Designing a minibinder against a LuxR family regulator

A helical methionine, surrounded by nonpolar binder side chains, was the most distinctive residue of this site on a LuxR family transcriptional regulator from Hyphomicrobiales. All structures and outcomes here came from computed models of the complex, not from measurements.

Target sequence: MIDRSVLIGKLAQCAERGDLPAGFELMSSFVGAEHYMLARQDMLNEDGFDHIVSSNWPFDLVRTLGQHVIKQQSKRNELERCMAIMEPAFIRAPATLRMPEHLSRIYCAFPFCTGQARLSVIFLFRSDIVVARERVHDVALLSAYFAARFDEATYVPSSVLDLTEREIECLNWIAEGKTSDEISMIIGISRNTVNNYITSIMRKTATKTRSEAIAYAVRHSLI

Starting binder, 63 residues: MKIKFKKGISKKEAKKKFLKALREVYKDSFSDEQLDIFLSNKSINNQADRMYEALVEIQKEED

This is the structural model for those sequences.
């Protein structure tokens, strides 16, 4: 794990080049998190993914745990939410939600604001790790600092429907029935990067399932 | 963590207390120079604004 001063310098570099996912990946590494999600709390529609700004969660968890966490955050007293940046919460996922065995049911969530956006960071941890809670505490403040370096348009839902070349490549493999692990090996990128592409594809195409994503690809002659 | 606000506190004073409390929480993690940068950013100031709005709403309901 890198130390705090190295992290701060690297976050500044990510902000200078406009690379939001890279900054949150660095903060994930610093706290020992397997996955991060940056999401808007103020978009609580159950059927959409526009509330997700950036995520490398496995997509099945985005649809289930992700929706649950954002809805639970909206039920809290606003004063309590504003104060949570000083003490990030560690919360147990409900027993009714299926969790991969390698992931802890204890996740960490903390809210913050930038401009008009009400945001949350949600970290998922491996089940075999002791979480360094003081590092999570540090990242709550650093997340707010880092996010403030980006244009507020970054946090507004985009209607940009053009998939990138990498997203189209990933979508073709999804249509071939490949898993995230298989796509990772085929393209030569990490599983977390594949998860980022899948979340972006689903958001841009307004699809919720593999079948819908495949149908979208056929309709738009991408496959 | 422990912030108490007097009833009828002004926005300016409430935000000042909030930022001071943040500095106390993070004083062992970051230098004064780093905190000057972090606590002046737009995200933290927006959080302070919303905190004050929520405080006012709660104090009205207690009356």
């Amino acid at each position: 794990m890198i130390d705090r001063s190295v992290l701060i310098g690297k976050l500044a570099q990510c902000a200078e080049r406009g690379d939001l996912p890279a900054g949150f990946e660095l903060m994930s590494s610093f706290v020992g998190a397997e996955h991060y999600m940056l999401a808007r709390q103020d978009m609580l529609n159950e059927d959409g993914f526009d509330h997700i700004v950036s995520s490398n969660w496995p997509f099945d968890l985005v649809r289930t745990l992700g929706q649950h966490v954002i809805k639970q955050q909206s039920k809290r007293n606003e004063l309590e939410r504003c104060m949570a940046i000083m003490e990030p919460a560690f919360i147990r996922a409900p027993a009714t939600l299926r969790m991969p065995e390698h992931l802890s049911r204890i996740y960490c969530a903390f809210p913050f604001c930038t401009g008009q956006a009400r945001l949350s960071v949600i970290f998922l941890f491996r089940s075999d790790i002791v979480v360094a809670r003081e590092r999570v505490h540090d990242v709550a403040l650093l997340s707010a600092y880092f996010a403030a370096r980006f244009d507020e348009a970054t946090y507004v839902p985009s209607s940009v429907l053009d998939l990138t070349e990498r997203e189209i490549e990933c979508l073709n493999w999804i249509a071939e029935g490949k898993t995230s692990d298989e796509i990772s090996m085929i393209i030569g990128i990490s599983r977390n990067t594949v998860n980022n592409y899948i979340t972006s594809i689903m958001r841009k195409t307004a699809t919720k399932t593999r079948s819908e994503a495949i149908a979208y690809a056929v309709r738009h002659s991408l496959i | 963590m422990k912030i108490k606000f007097k009833k009828g506190i002004s926005k300016k004073e409430a935000k000042k207390k909030f930022l001071k409390a943040l500095r106390e929480v993070y004083k062992d993690s970051f230098s004064d120079e780093q905190l000057d940068i972090f606590l002046s950013n737009k995200s933290i100031n927006n959080q302070a604004d919303r905190m004050y709005e929520a405080l006012v709403e709660i104090q009205k309901e207690e009356d």

Each design was made from, and compared with, the best binder so far, called the template. Mutations always refer to the binder.

1. F5->Y scored far below the starting template. The loop phenylalanine had rested on target M83, and with tyrosine the binder could not be placed reliably. The only addition was a hydroxyl, which suggests that a polar group was poorly tolerated here.

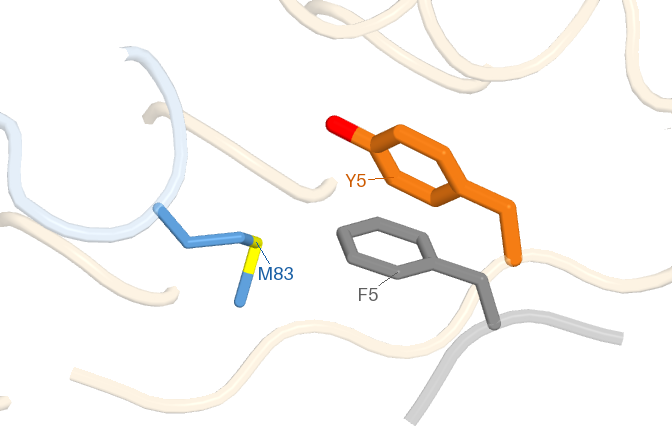
F5->Y beside target M83, with the old side chain gray, the new one orange and the target blue. These views use one predicted model apiece and draw its polar contacts as dashes; a bond that most other predictions lack is treated as absent in the text.

2. F18->L/L22->A/Q34->N was strongly disfavored by the calculation. Binder F18 had covered target M83 and M86, binder L22 had also met M86, and binder Q34 had grazed target I8. No dependable binding mode remained. Thinning the hydrophobic cover over the methionines was a plausible cause, though no mutation was isolated.

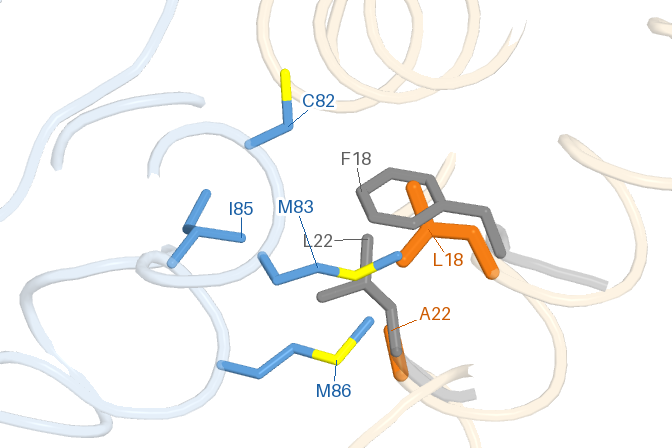
F18->L/L22->A near target C82, M83, I85 and M86.

3. V25->W/I37->Q/F38->H was predicted to diminish binding sharply. The valine had touched target M86 and H137, the isoleucine had brushed target Y145, and the phenylalanine had sat among target I8, L141, L142 and Y145. The new complex was too uncertain to read. Crowding by tryptophan or added polarity over a greasy patch could have been responsible.

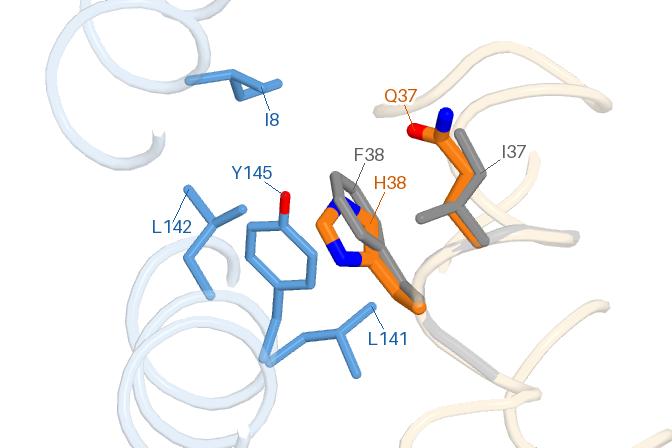
I37->Q/F38->H near target I8, L141, L142 and Y145.

4. N46->S/Q47->S/E61->K scored above the template and replaced it. Binder S46 kept the hydrogen bond to the target's G115 backbone and added contact with C113 and T114. Binder S47 still bonded to the target's C113 backbone but gave up glutamine's contacts with C82 and F112. Binder S43 gained a bond to the target's A144 backbone, while position 61 had no lasting contact before or after. Shorter side chains may have let helix 3 settle better, but the gain belonged to the three mutations together.

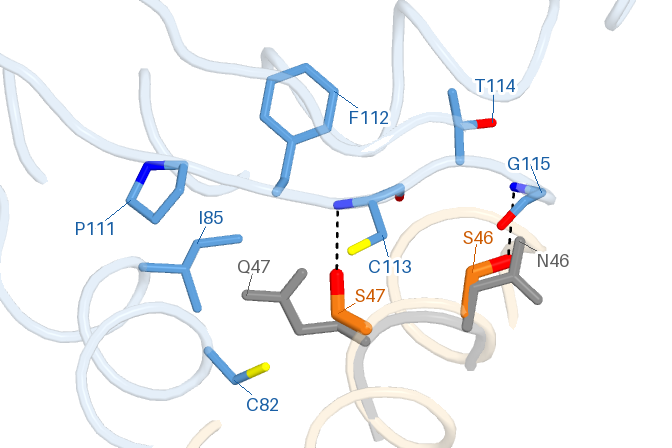
N46->S/Q47->S with target C82, F112, C113, T114 and G115.

5. A48->L left predicted affinity essentially unchanged and was not kept. Neither alanine nor leucine consistently reached the target, so the extra hydrophobic bulk apparently had nothing to work against.

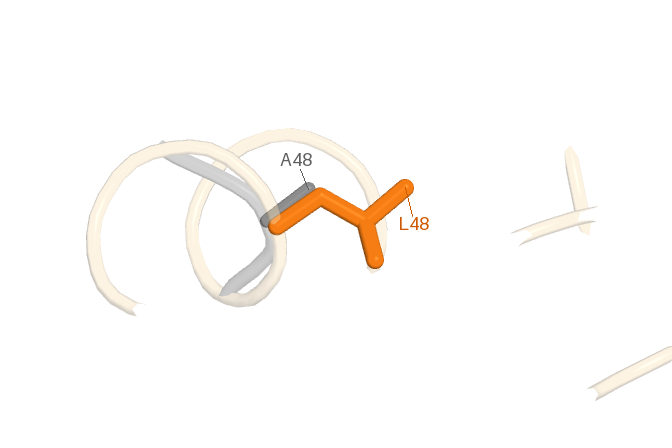
A48->L, with no target residue close enough to draw.

6. N41->W was expected to reduce affinity. Asparagine had touched only target A148, whereas tryptophan also reached Y145 and R149. However, binder S43 lost its hydrogen bond to the target's C113 backbone and its packing against A148. The large ring seemed to win contacts at its neighbor's expense.

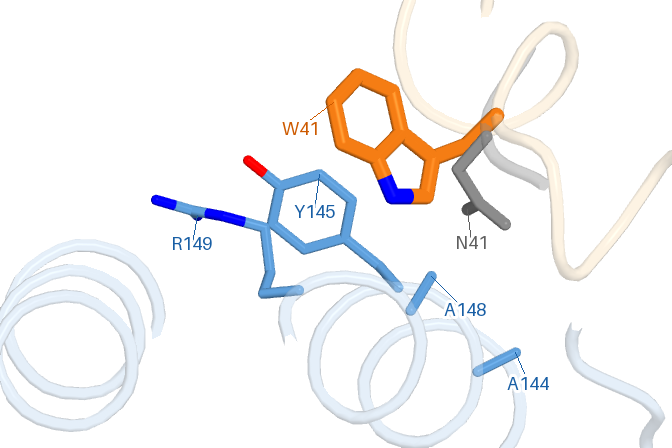
N41->W beside target A144, Y145, A148 and R149.

7. N41->S was favored by the calculation and became the template. Serine only skimmed target Y145 and A148. Nearby, binder S43 traded its bond to the target's C113 backbone for bonds to T114 and the A148 backbone. A smaller loop residue probably helped indirectly, by giving the start of helix 3 room to adjust.

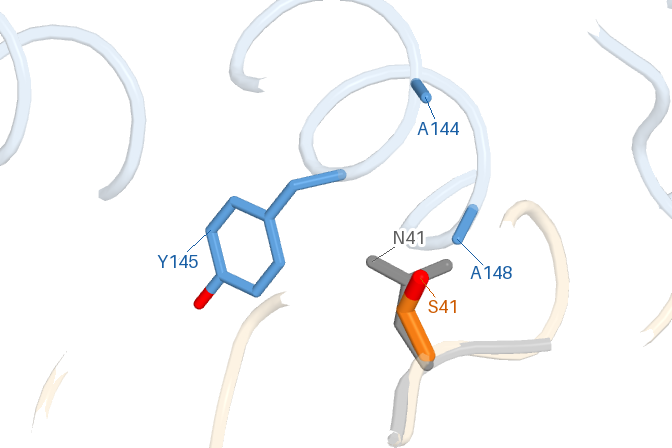
N41->S beside target A144, Y145 and A148.

8. S41->A scored level with the template, so serine stayed. Alanine leaned on target Y145, while binder S43 lost both of its new hydrogen bonds. Those bonds therefore seemed dispensable, and small size at position 41 looked like the better explanation for the previous gain.

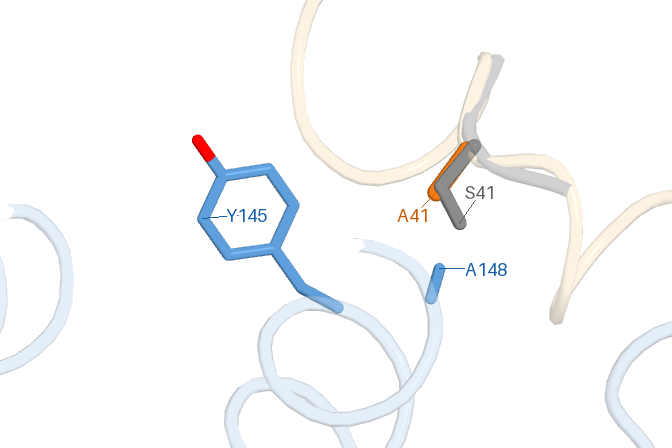
S41->A beside target Y145 and A148.

9. S29->A/F30->I/M51->H fell far below the template. The serine had hydrogen-bonded to target D138, the phenylalanine had spanned target R4, I8, D138, L141 and L142, and the methionine had lain against target L79, C82 and M83. With two hydrophobic patches and a polar contact altered, and no trustworthy complex to inspect, the loss could not be apportioned.

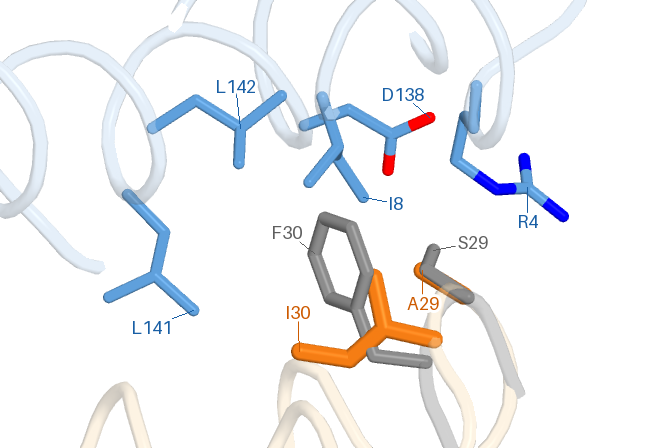
S29->A/F30->I near target R4, I8, D138, L141 and L142.

10. S43->T was predicted to diminish binding. Threonine added packing against target C113, A147 and A148, but lost serine's hydrogen bonds to target T114 and the A148 backbone. Its extra methyl group may have fitted awkwardly between the target's strand and helix.

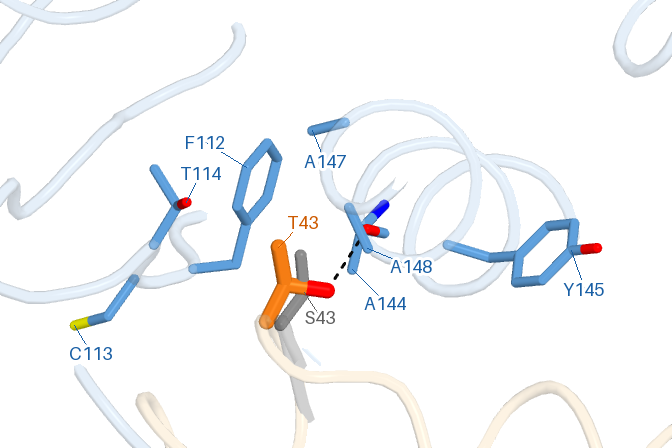
S43->T among target C113, T114, A144, A147 and A148.

11. S47->L made no appreciable difference to predicted binding and was set aside. Leucine replaced the hydrogen bond to the target's C113 backbone with packing against C82, I85, F112 and C113. Nonpolar contact apparently compensated for the polar one.

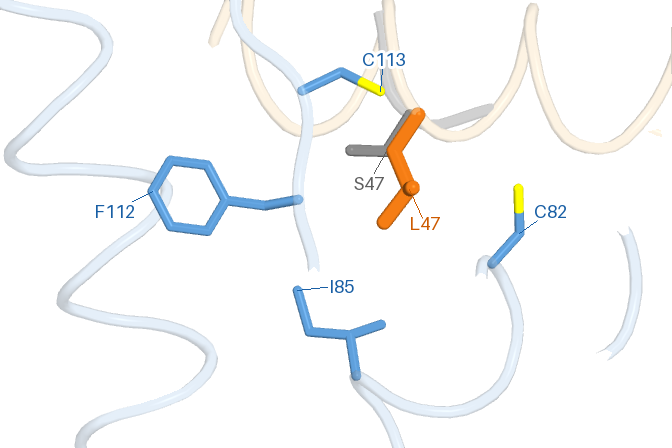
S47->L among target C82, I85, F112 and C113.

12. Y26->F/S43->D/S47->T was heavily disfavored by the calculation. The model gave no convincing placement. Phenylalanine lacked the hydroxyl of binder Y26, which had bonded to the target backbone at I85 and H137. Aspartate put a charge where even threonine had scored below serine, and position 47 gained a branch beside target C113. Any of these could have contributed.

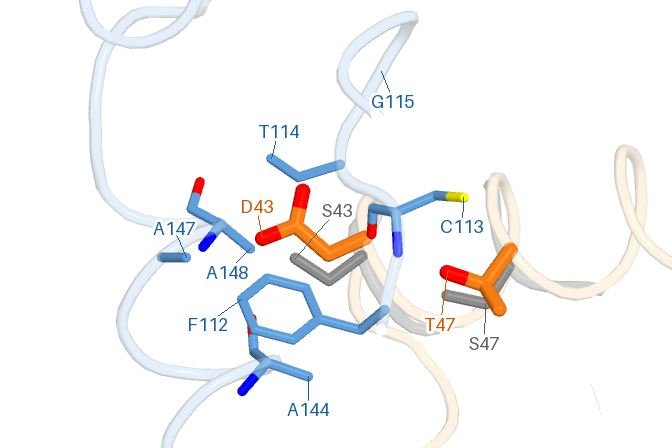
S43->D/S47->T near target F112, C113, T114, A144 and A148.

13. F30->L was expected to reduce affinity greatly. Leucine retained contact with target R4 but lost I8, D138, L141 and L142, and binder S29 no longer bonded to target D138. Hydrophobicity alone seemed insufficient without the reach and flat face of the ring.

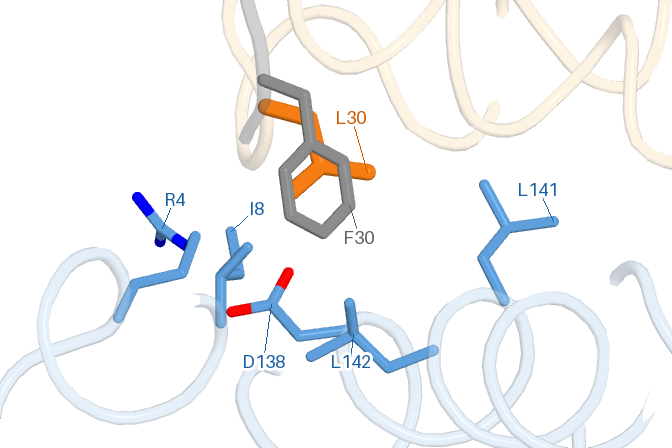
F30->L with target R4, I8, D138, L141 and L142.

14. L22->Y/Y26->T/F38->I scored far below the template. Binder Y22 extended beyond target M86 to I85 and L141, but binder T26 lost the bonds to the target's I85 and H137 backbone, and binder I38 no longer reached target I8. These losses may have outweighed the new packing, although their separate costs remained unknown.

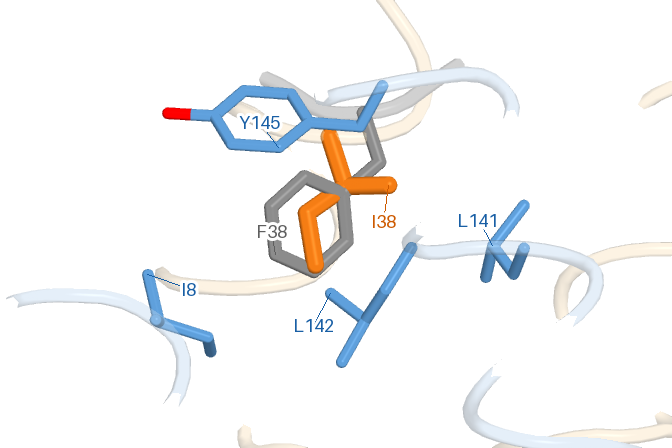
F38->I with target I8, L141, L142 and Y145.

15. For S41->N/S46->D/A48->L, predicted binding dropped steeply. Aspartate kept the bond to the target's G115 backbone but stopped packing against T114 and G115, and binder S43 also lost hold of target T114. Restoring asparagine undid an earlier gain, and A48->L had been neutral alone, so positions 41 and 46 were the likelier causes.

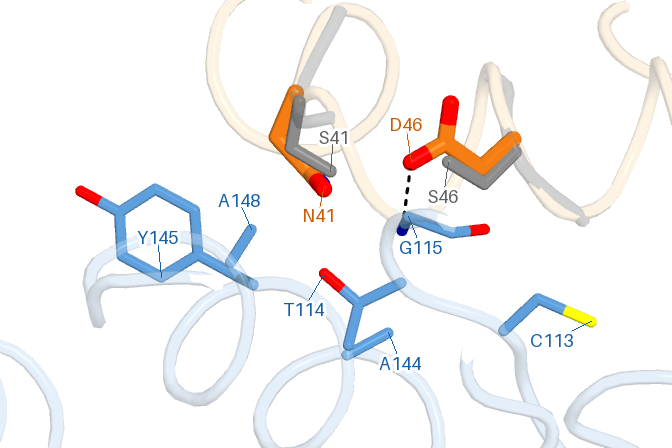
S41->N/S46->D near target C113, T114, G115, Y145 and A148.

16. F38->M scored about the same as the template, which was retained. Methionine held on to target L141 and Y145 while losing I8 and L142. A flexible nonpolar chain appeared to cover enough of this patch to stand in for the ring.

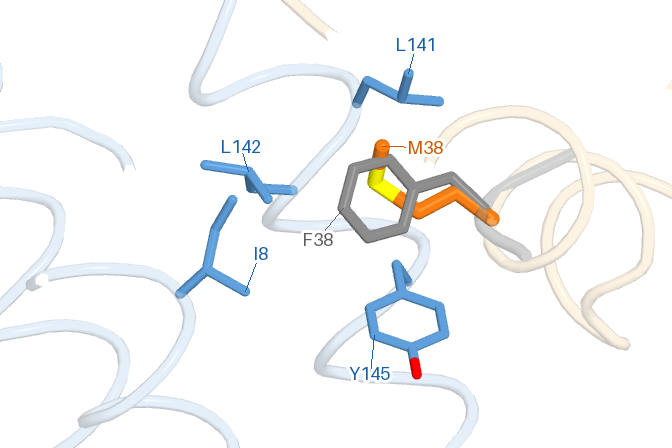
F38->M with target I8, L141, L142 and Y145.

The best binder was design 7, carrying N41->S/N46->S/Q47->S/E61->K. It scored far above the start, and its interface was predicted with confidence.

Final sequence: MKIKFKKGISKKEAKKKFLKALREVYKDSFSDEQLDIFLSSKSINSSADRMYEALVEIQKKED

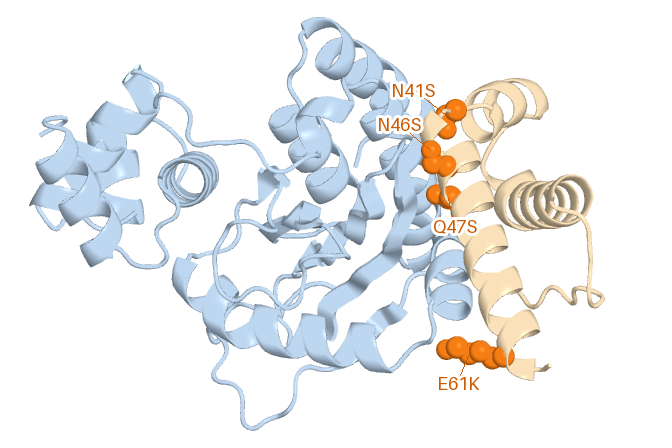
The final complex, with the target pale blue, the binder pale orange and side chains that differ from the start as orange spheres.

The predictions favored a binder that covered two hydrophobic areas. Binder I3, F5, F18, L22, M51 and I58 lay over the target's L79, M83 and M86, while binder F30 and F38 covered the patch around target I8, L141 and L142. Phenylalanine was strongly preferred to tyrosine at position 5 and to leucine at 30, whereas 38 also accepted methionine. Binder Y26 and S29 supplied hydrogen bonds, though neither was tested alone.

Near the target's C113 to G115 stretch and A148, the calculation favored small binder residues: serine or alanine at 41, serine at 43 and, as part of a combined change, serine at 46 and 47. Leucine served equally well at 47. The predictions argued against bulk at 41, branching at 43 and, less certainly, aspartate at 43 or 46 and polar replacements over the hydrophobic patches.